Substitutions in a minibinder against flavodoxin

Target, flavodoxin from Pseudomonadota: MFRRHFLQALPLAAAAVSAVPKGALSQEFGGGPRTLVAYFSRTGNTRVIAHQIRRAKDAALFEIDPAVPYPEDYEETVAQARRETASGYLPPLRASVREVRQYDAIYLGFPIWGMTAPPVIRSFIRTHDLSEKAVYPFMTHGGYGLGNSIDVLTSLAPRADLKPAFSMEADQERQTLEQVRGWLGG

Starting binder: RSLIERMPRRNRRIFERFARENRLDRETQERLVEYFPYSIPQDETARLPERQLRRVFRRIAEENGLIERR

Predicted complex (target, then binder):
Amino acid sequence: MFRRHFLQALPLAAAAVSAVPKGALSQEFGGGPRTLVAYFSRTGNTRVIAHQIRRAKDAALFEIDPAVPYPEDYEETVAQARRETASGYLPPLRASVREVRQYDAIYLGFPIWGMTAPPVIRSFIRTHDLSEKAVYPFMTHGGYGLGNSIDVLTSLAPRADLKPAFSMEADQERQTLEQVRGWLGG
Amino acid sequence: RSLIERMPRRNRRIFERFARENRLDRETQERLVEYFPYSIPQDETARLPERQLRRVFRRIAEENGLIERR
């Protein structure tokens, strides 16, 4: 109900809204039942942002996971991720989005690993057709920015409508809430 | 700005102590930090315990011939 329209404040205003599209109303950053937040997060940094977006947009939520979890030990995870990245290995996913074609908008979230997108994100894009969807990337990083991750998204999903990305340094939780709200328009 | 200066503040302080203790000259420090952003998963380094972050710096240095392995 929250999205029950506030009626019709007025006939002409309502007509003007339909005739002069109040882009403000239609510019909600993709929300509702045709919106998906798909994310990978090993230690929770990206998950916090994903849940904030899910709540703000009343979206469906999907956690991207490899079928075989990365080790909990940091050094072991580094070793595995380096091998996967160097070899181009695409880890199988634990699950797939049931009917990705039902979604018009995908918020796609991941941490920056090795100055690029993690292998599981490449796996997700290779197994889910994002053509013609609005894709809103959101990334957490360790202070050095996004690396080539946007180029990776563009290369792997060239027919997606890639929207402006959000990025945040992983250790700024209070600012995360405020900055995500600003990115989402509200 | 140098990659050392772009390092998050806590990590930079730990790195500077590591560099002093291992007597790394400036060129070696700069080379080590060229590899640091490629630490995977990079987004987690800001919260690593100091001992583990120092192991990351040592591993990078050893793997790239900047320090002898012991």
């Amino acid at each position: 109900m929250f999205r029950r329209h506030f009626l019709q404040a007025l006939p002409l205003a309502a007509a003007a809204v339909s005739a002069v599209p109040k882009g403000a109303l239609s510019q909600e950053f993709g929300g509702g039942p045709r919106t998906l937040v798909a994310y990978f997060s090993r230690t929770g940094n990206t998950r916090v942002i994903a849940h904030q977006i899910r709540r703000a947009k009343d979206a469906a939520l999907f956690e991207i996971d490899p079928a075989v979890p990365y080790p909990e030990d940091y050094e072991e995870t580094v070793a595995q991720a380096r091998r996967e990245t160097a070899s181009g290995y695409l880890p199988p996913l634990r699950a797939s989005v049931r009917e990705v074609r039902q979604y018009d908008a995908i918020y796609l979230g991941f941490p920056i690993w090795g100055m690029t997108a993690p292998p599981v994100i490449r796996s997700f894009i290779r197994t889910h057709d994002l053509s013609e969807k609005a894709v809103y990337p959101f990334m957490t990083h360790g202070g050095y920015g996004l690396g080539n991750s946007i180029d990776v998204l563009t290369s792997l999903a060239p027919r997606a409508d890639l929207k402006p990305a959000f990025s945040m340094e992983a250790d700024q939780e209070r600012q995360t809430l405020e900055q995500v709200r600003g990115w989402l328009g509200g | 700005r140098s990659l050392i200066e772009r390092m998050p503040r806590r990590n930079r302080r730990i790195f500077e102590r590591f560099a002093r203790e291992n007597r790394l000259d400036r060129e070696t420090q700069e080379r080590l930090v060229e590899y640091f952003p490629y630490s995977i998963p990079q987004d987690e380094t800001a919260r690593l315990p100091e001992r583990q972050l120092r192991r990351v710096f040592r591993r990078i240095a050893e793997e790239n011939g900047l320090i002898e392995r012991r």

Nothing here was measured in an experiment; the structures and binding effects are all computed predictions.

Round 1. The binder substitution D43G was predicted to be deleterious. The aspartate had hydrogen-bonded to target N45 and rested against target P111 and H141. Glycine has no side chain to do either, and the variant could not be placed reliably. The starting design remained the reference.

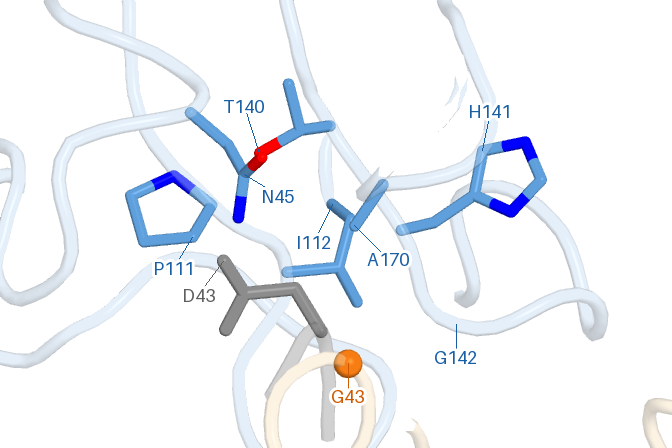
D43G near target N45, P111 and H141, with the old side chain gray, the new one orange and target residues blue. In every panel, a dashed line is a polar contact in that particular model; some don't hold up in repeat predictions, and the text doesn't count them.

Round 2. With I40V+E44Q+L48F+Q52R, predicted affinity fell sharply. Binder E44 had formed a salt bridge with target R42, which neutral glutamine cannot keep. That may have contributed, but the substitutions came together and gave no dependable binding geometry.

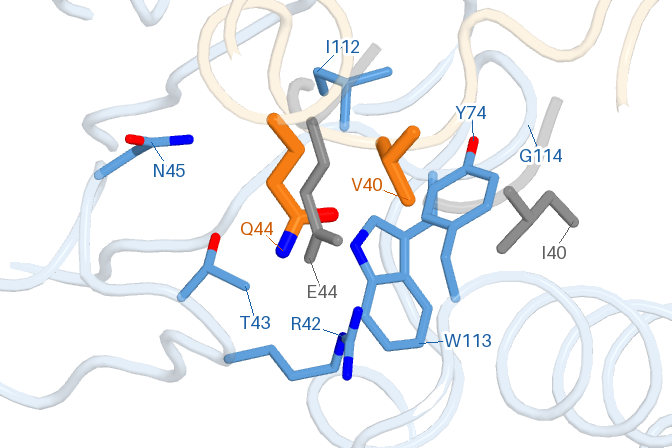
I40V and E44Q, overlaid on the earlier pose, near target R42, Y74 and W113.

Round 3. R6I+D43N came out far behind in the prediction. Binder R6 had lain against target Y144, while D43 had bonded to target N45. Both charges were removed, and the variant's placement was too uncertain to show which substitution mattered.

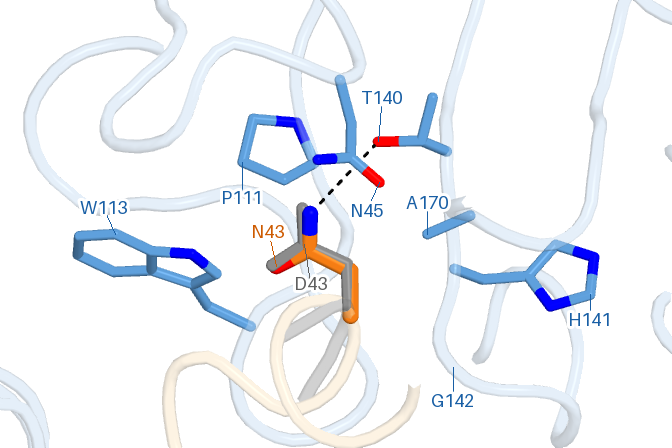
D43N beside target N45, P111 and H141.

Round 4. S39Q+I40V was predicted to be beneficial and became the reference. Where binder S39 had only grazed the surface, Q39 made a backbone-to-backbone hydrogen bond with target G114. The smaller V40 kept the isoleucine's contacts with target A81 and W113 but not R82 or G114, perhaps letting the backbone approach. Binder Q52 also gained a hydrogen bond to target E75.

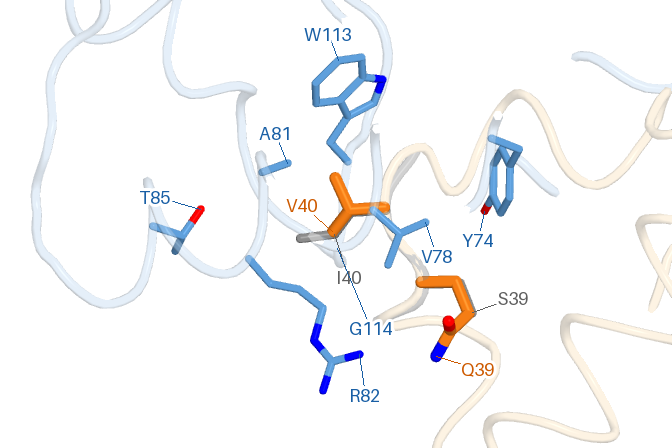
S39Q and I40V near target A81, W113 and G114.

Round 5. R6E+F36V+R55E+R59F was predicted to destabilize the complex greatly. Binder R6 and F36 had contacted target Y144, and binder R59 had paired with target E75. Removing that salt bridge while putting an acid nearby at binder position 55 plausibly hurt, though no trustworthy pose emerged to confirm it.

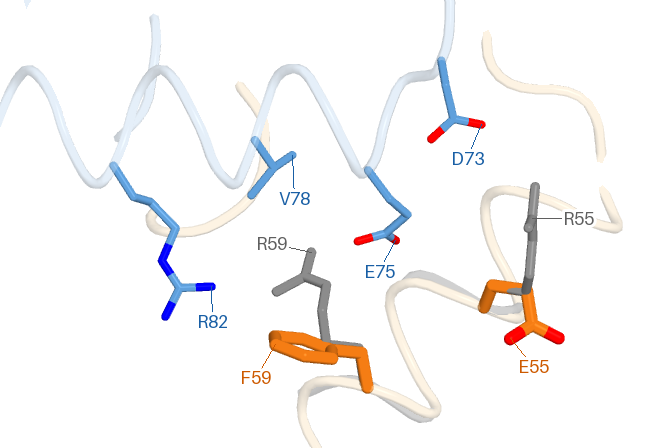
R55E and R59F, overlaid on the earlier pose, near target D73, E75 and R82.

Round 6. P41F alone lowered predicted affinity steeply. Binder P41 had sat against target Y74, T77 and W113, and the variant found no clear binding mode. The loop, as it then stood, may have been unable to accommodate the larger ring.

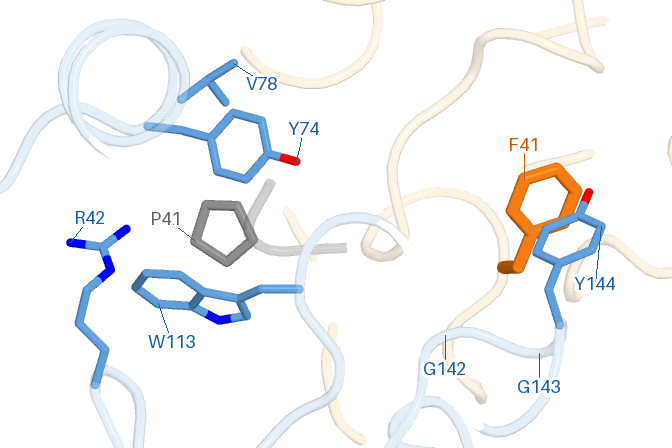
P41F, overlaid on the earlier pose, near target Y74, V78 and W113.

Round 7. P37A+V40T+P41F+D43G came out far ahead in the prediction and became the reference. Binder F41 kept the proline's contacts and also reached target V78 and A81, a hydrophobic patch suited to an aromatic ring. Binder T40 moved onto target V78 and made a backbone hydrogen bond with target G114. Binder A37 still touched target M115 and Y144, while G43 gave up the aspartate's hydrogen bond.

P41F and D43G had each been unfavorable alone, so context mattered. Removing a proline at 37 and adding a glycine at 43 may have freed the loop to seat the phenylalanine, but no single substitution can take the credit.

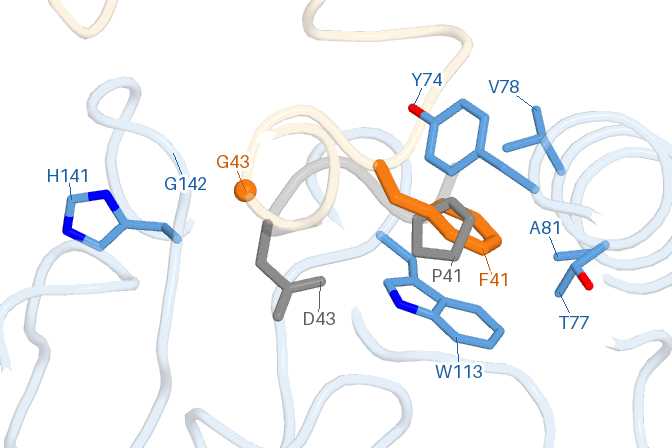
P41F and D43G with target Y74, V78, A81, W113 and H141.

Round 8. Predicted affinity fell with R6A+A46L+L48M+R59K. The new residues kept their predecessors' main partners, and binder L46 made fuller contact with target D171. Elsewhere, some contacts formed and others disappeared, including the bond from binder Q52 to target E75, leaving no clear explanation.

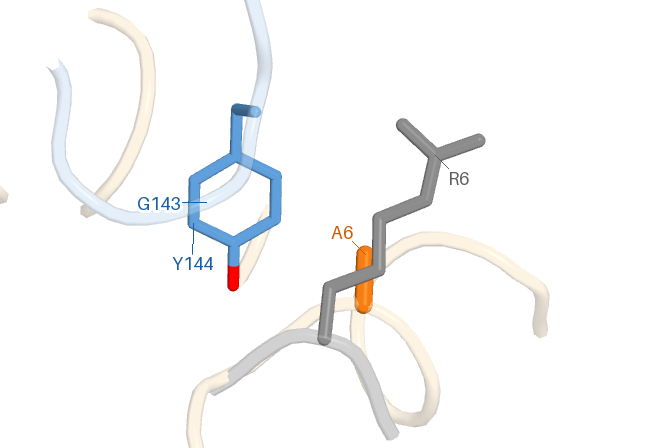
R6A beside target G143 and Y144.

Round 9. L3V+R6T+T40L+R47Y was predicted to be strongly deleterious. Binder V3 kept the backbone hydrogen bond to target Y144 but lost the leucine's packing, while L40 retained the threonine's contacts. Binder A37, V56 and E63 lost their interactions with target M115, Y74 and R82, respectively, suggesting a poorer fit across the interface.

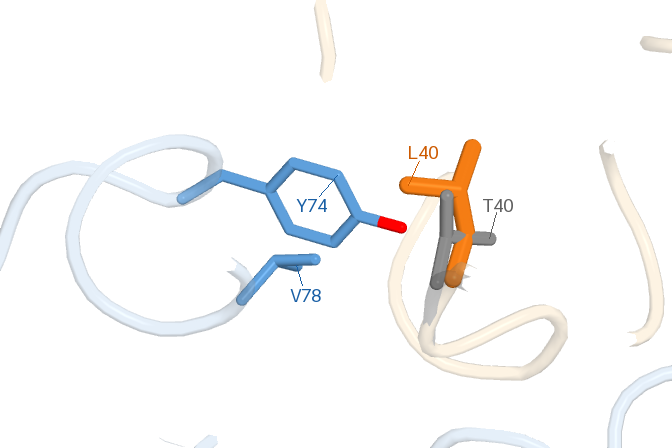
T40L beside target Y74 and V78.

Round 10. For V33W+E44S, predicted affinity fell a long way. Binder E44 had a salt bridge to target R42 and a hydrogen bond to target W113, and the short, neutral serine made neither. That loss seems the likelier cause, although the bulky W33, still against target Y144, may have cost binder R6 its contact there.

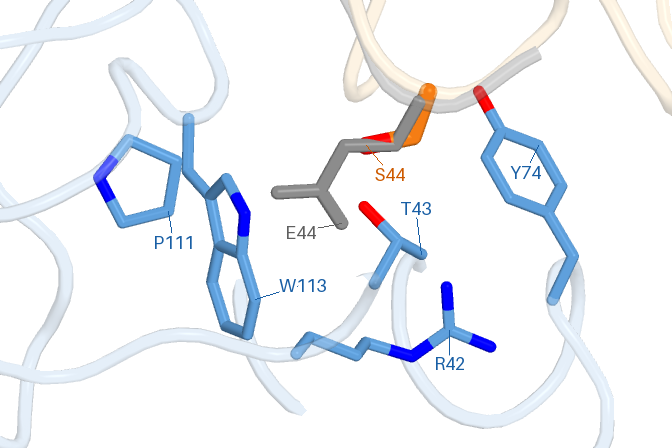
E44S near target R42, T43 and W113.

Round 11. Q42P was predicted to stabilize the complex and was carried forward as the reference. Proline touched target G142 and Y144 just as glutamine had, and binder T40 gained a hydrogen bond to target Y74. Since proline restricts the backbone, it may have held the loop in a favorable shape.

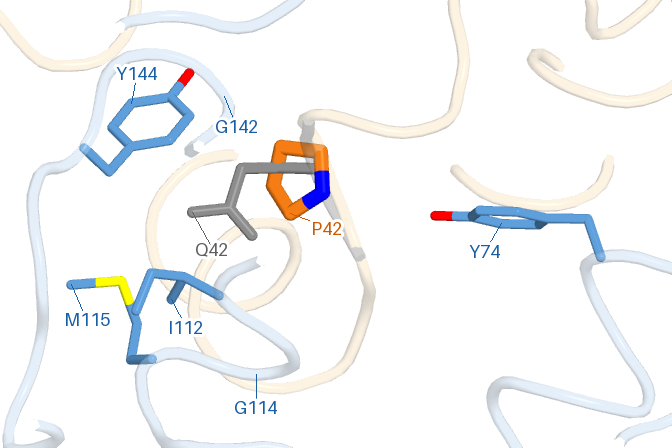
Q42P near target Y74, G142 and Y144.

Round 12. Y38Q+R59A was predicted to be neutral, and the reference stayed. Binder position 38 largely lost contact with target M115, and position 59 lost its salt bridge to target E75. Both interactions appeared dispensable in this background.

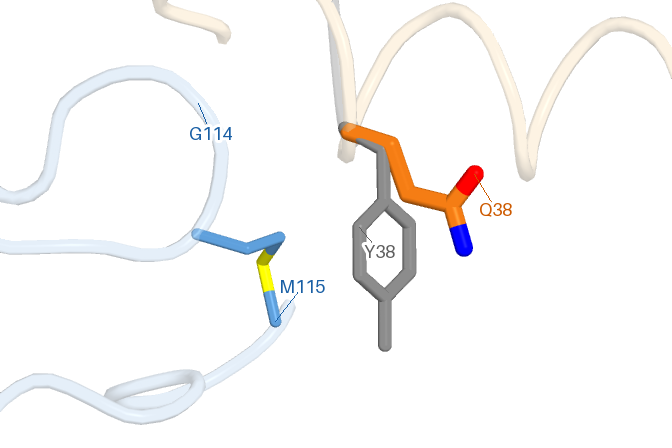
Y38Q beside target G114 and M115.

Round 13. E44Y+R47S finished far behind in the prediction. Binder Y44 hydrogen-bonded to target T140 but abandoned the glutamate's bonds to target R42 and W113. Binder position 47 had no lasting contact before or after, which points toward the missing glutamate as the problem.

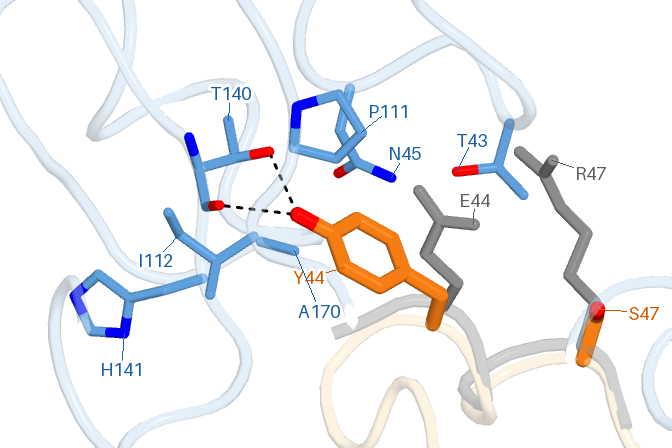
E44Y and R47S with target N45, P111, T140 and A170.

Round 14. F36L+F41G+G43D+E44D brought a large fall in predicted affinity. Binder G41 kept its backbone bond to target Y74 but lost all the ring's packing. The shorter D44 no longer paired with target R42. Binder D43 took over that salt bridge and P42 shifted onto the vacated hydrophobic patch, apparently without making up the losses.

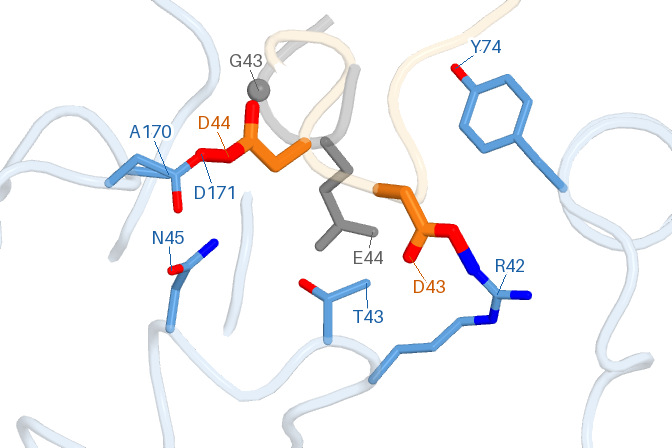
G43D and E44D near target R42, T43 and A170, with the old binder overlaid on the new pose.

Round 15. Y38Q+P42D+R47G+R59A came out level in the prediction and was not kept. Binder positions 38 and 59 shed contacts as in round 12. Binder D42 stayed against target G142 and Y144 and hydrogen-bonded to the G142 backbone, possibly offsetting the loss of proline's rigidity.

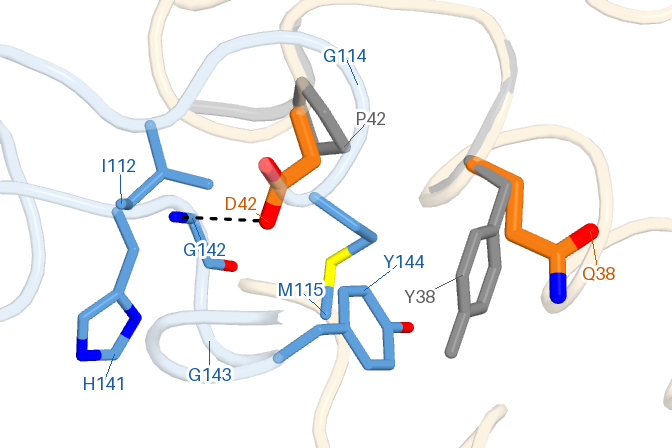
P42D and Y38Q near target M115, G142 and Y144.

Round 16. M7Q+P42D was predicted to be highly destabilizing. This time binder D42 moved to hydrogen-bond with target N45 and T140. Binder Q7 bonded to target Y144, which methionine had only brushed, while binder L3, R6 and V33 lost interactions with it. As P42D was tolerated in round 15, M7Q or the combination may have caused the rearrangement.

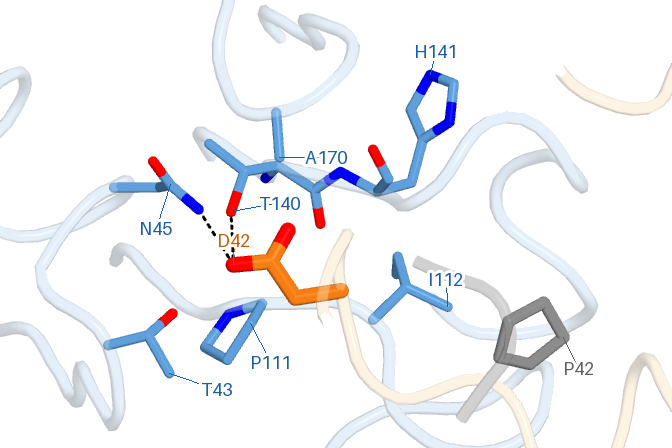
P42D near target N45, P111 and T140, with the old binder overlaid on the new pose.

The best design was the round 11 reference, P37A+S39Q+I40T+P41F+Q42P+D43G relative to the start, which it far surpassed in the prediction: RSLIERMPRRNRRIFERFARENRLDRETQERLVEYFAYQTFPGETARLPERQLRRVFRRIAEENGLIERR

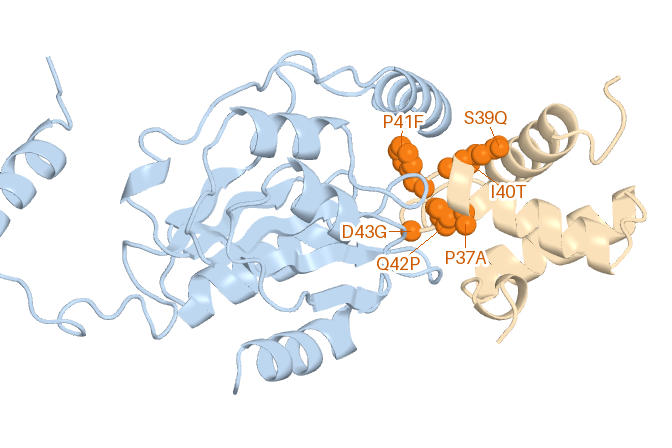
The final complex, with the target pale blue, the binder pale orange and side chains that differ from the start as orange spheres.

The predictions favor an interface centered on binder residues 40 to 44. That means a threonine at 40 bonding to target Y74 and G114, and a phenylalanine at 41 covering target Y74, T77, V78, A81 and W113. They also favor proline at 42, glycine at 43, and a glutamate at 44, long enough to engage target R42 and W113. On the flanks, binder L3, R6, V33 and A37 supply packing around target Y144, while polar and charged residues of the binder's third helix meet target E75 and R82. Binder Y38 and R59 appear replaceable.

The predictions argue against introducing F41 or G43 without the accompanying loop changes. Every variant that replaced binder E44, L3 or R6 also fell behind, though always alongside other substitutions, and new hydrogen bonds did not rescue designs that gave up the established contacts.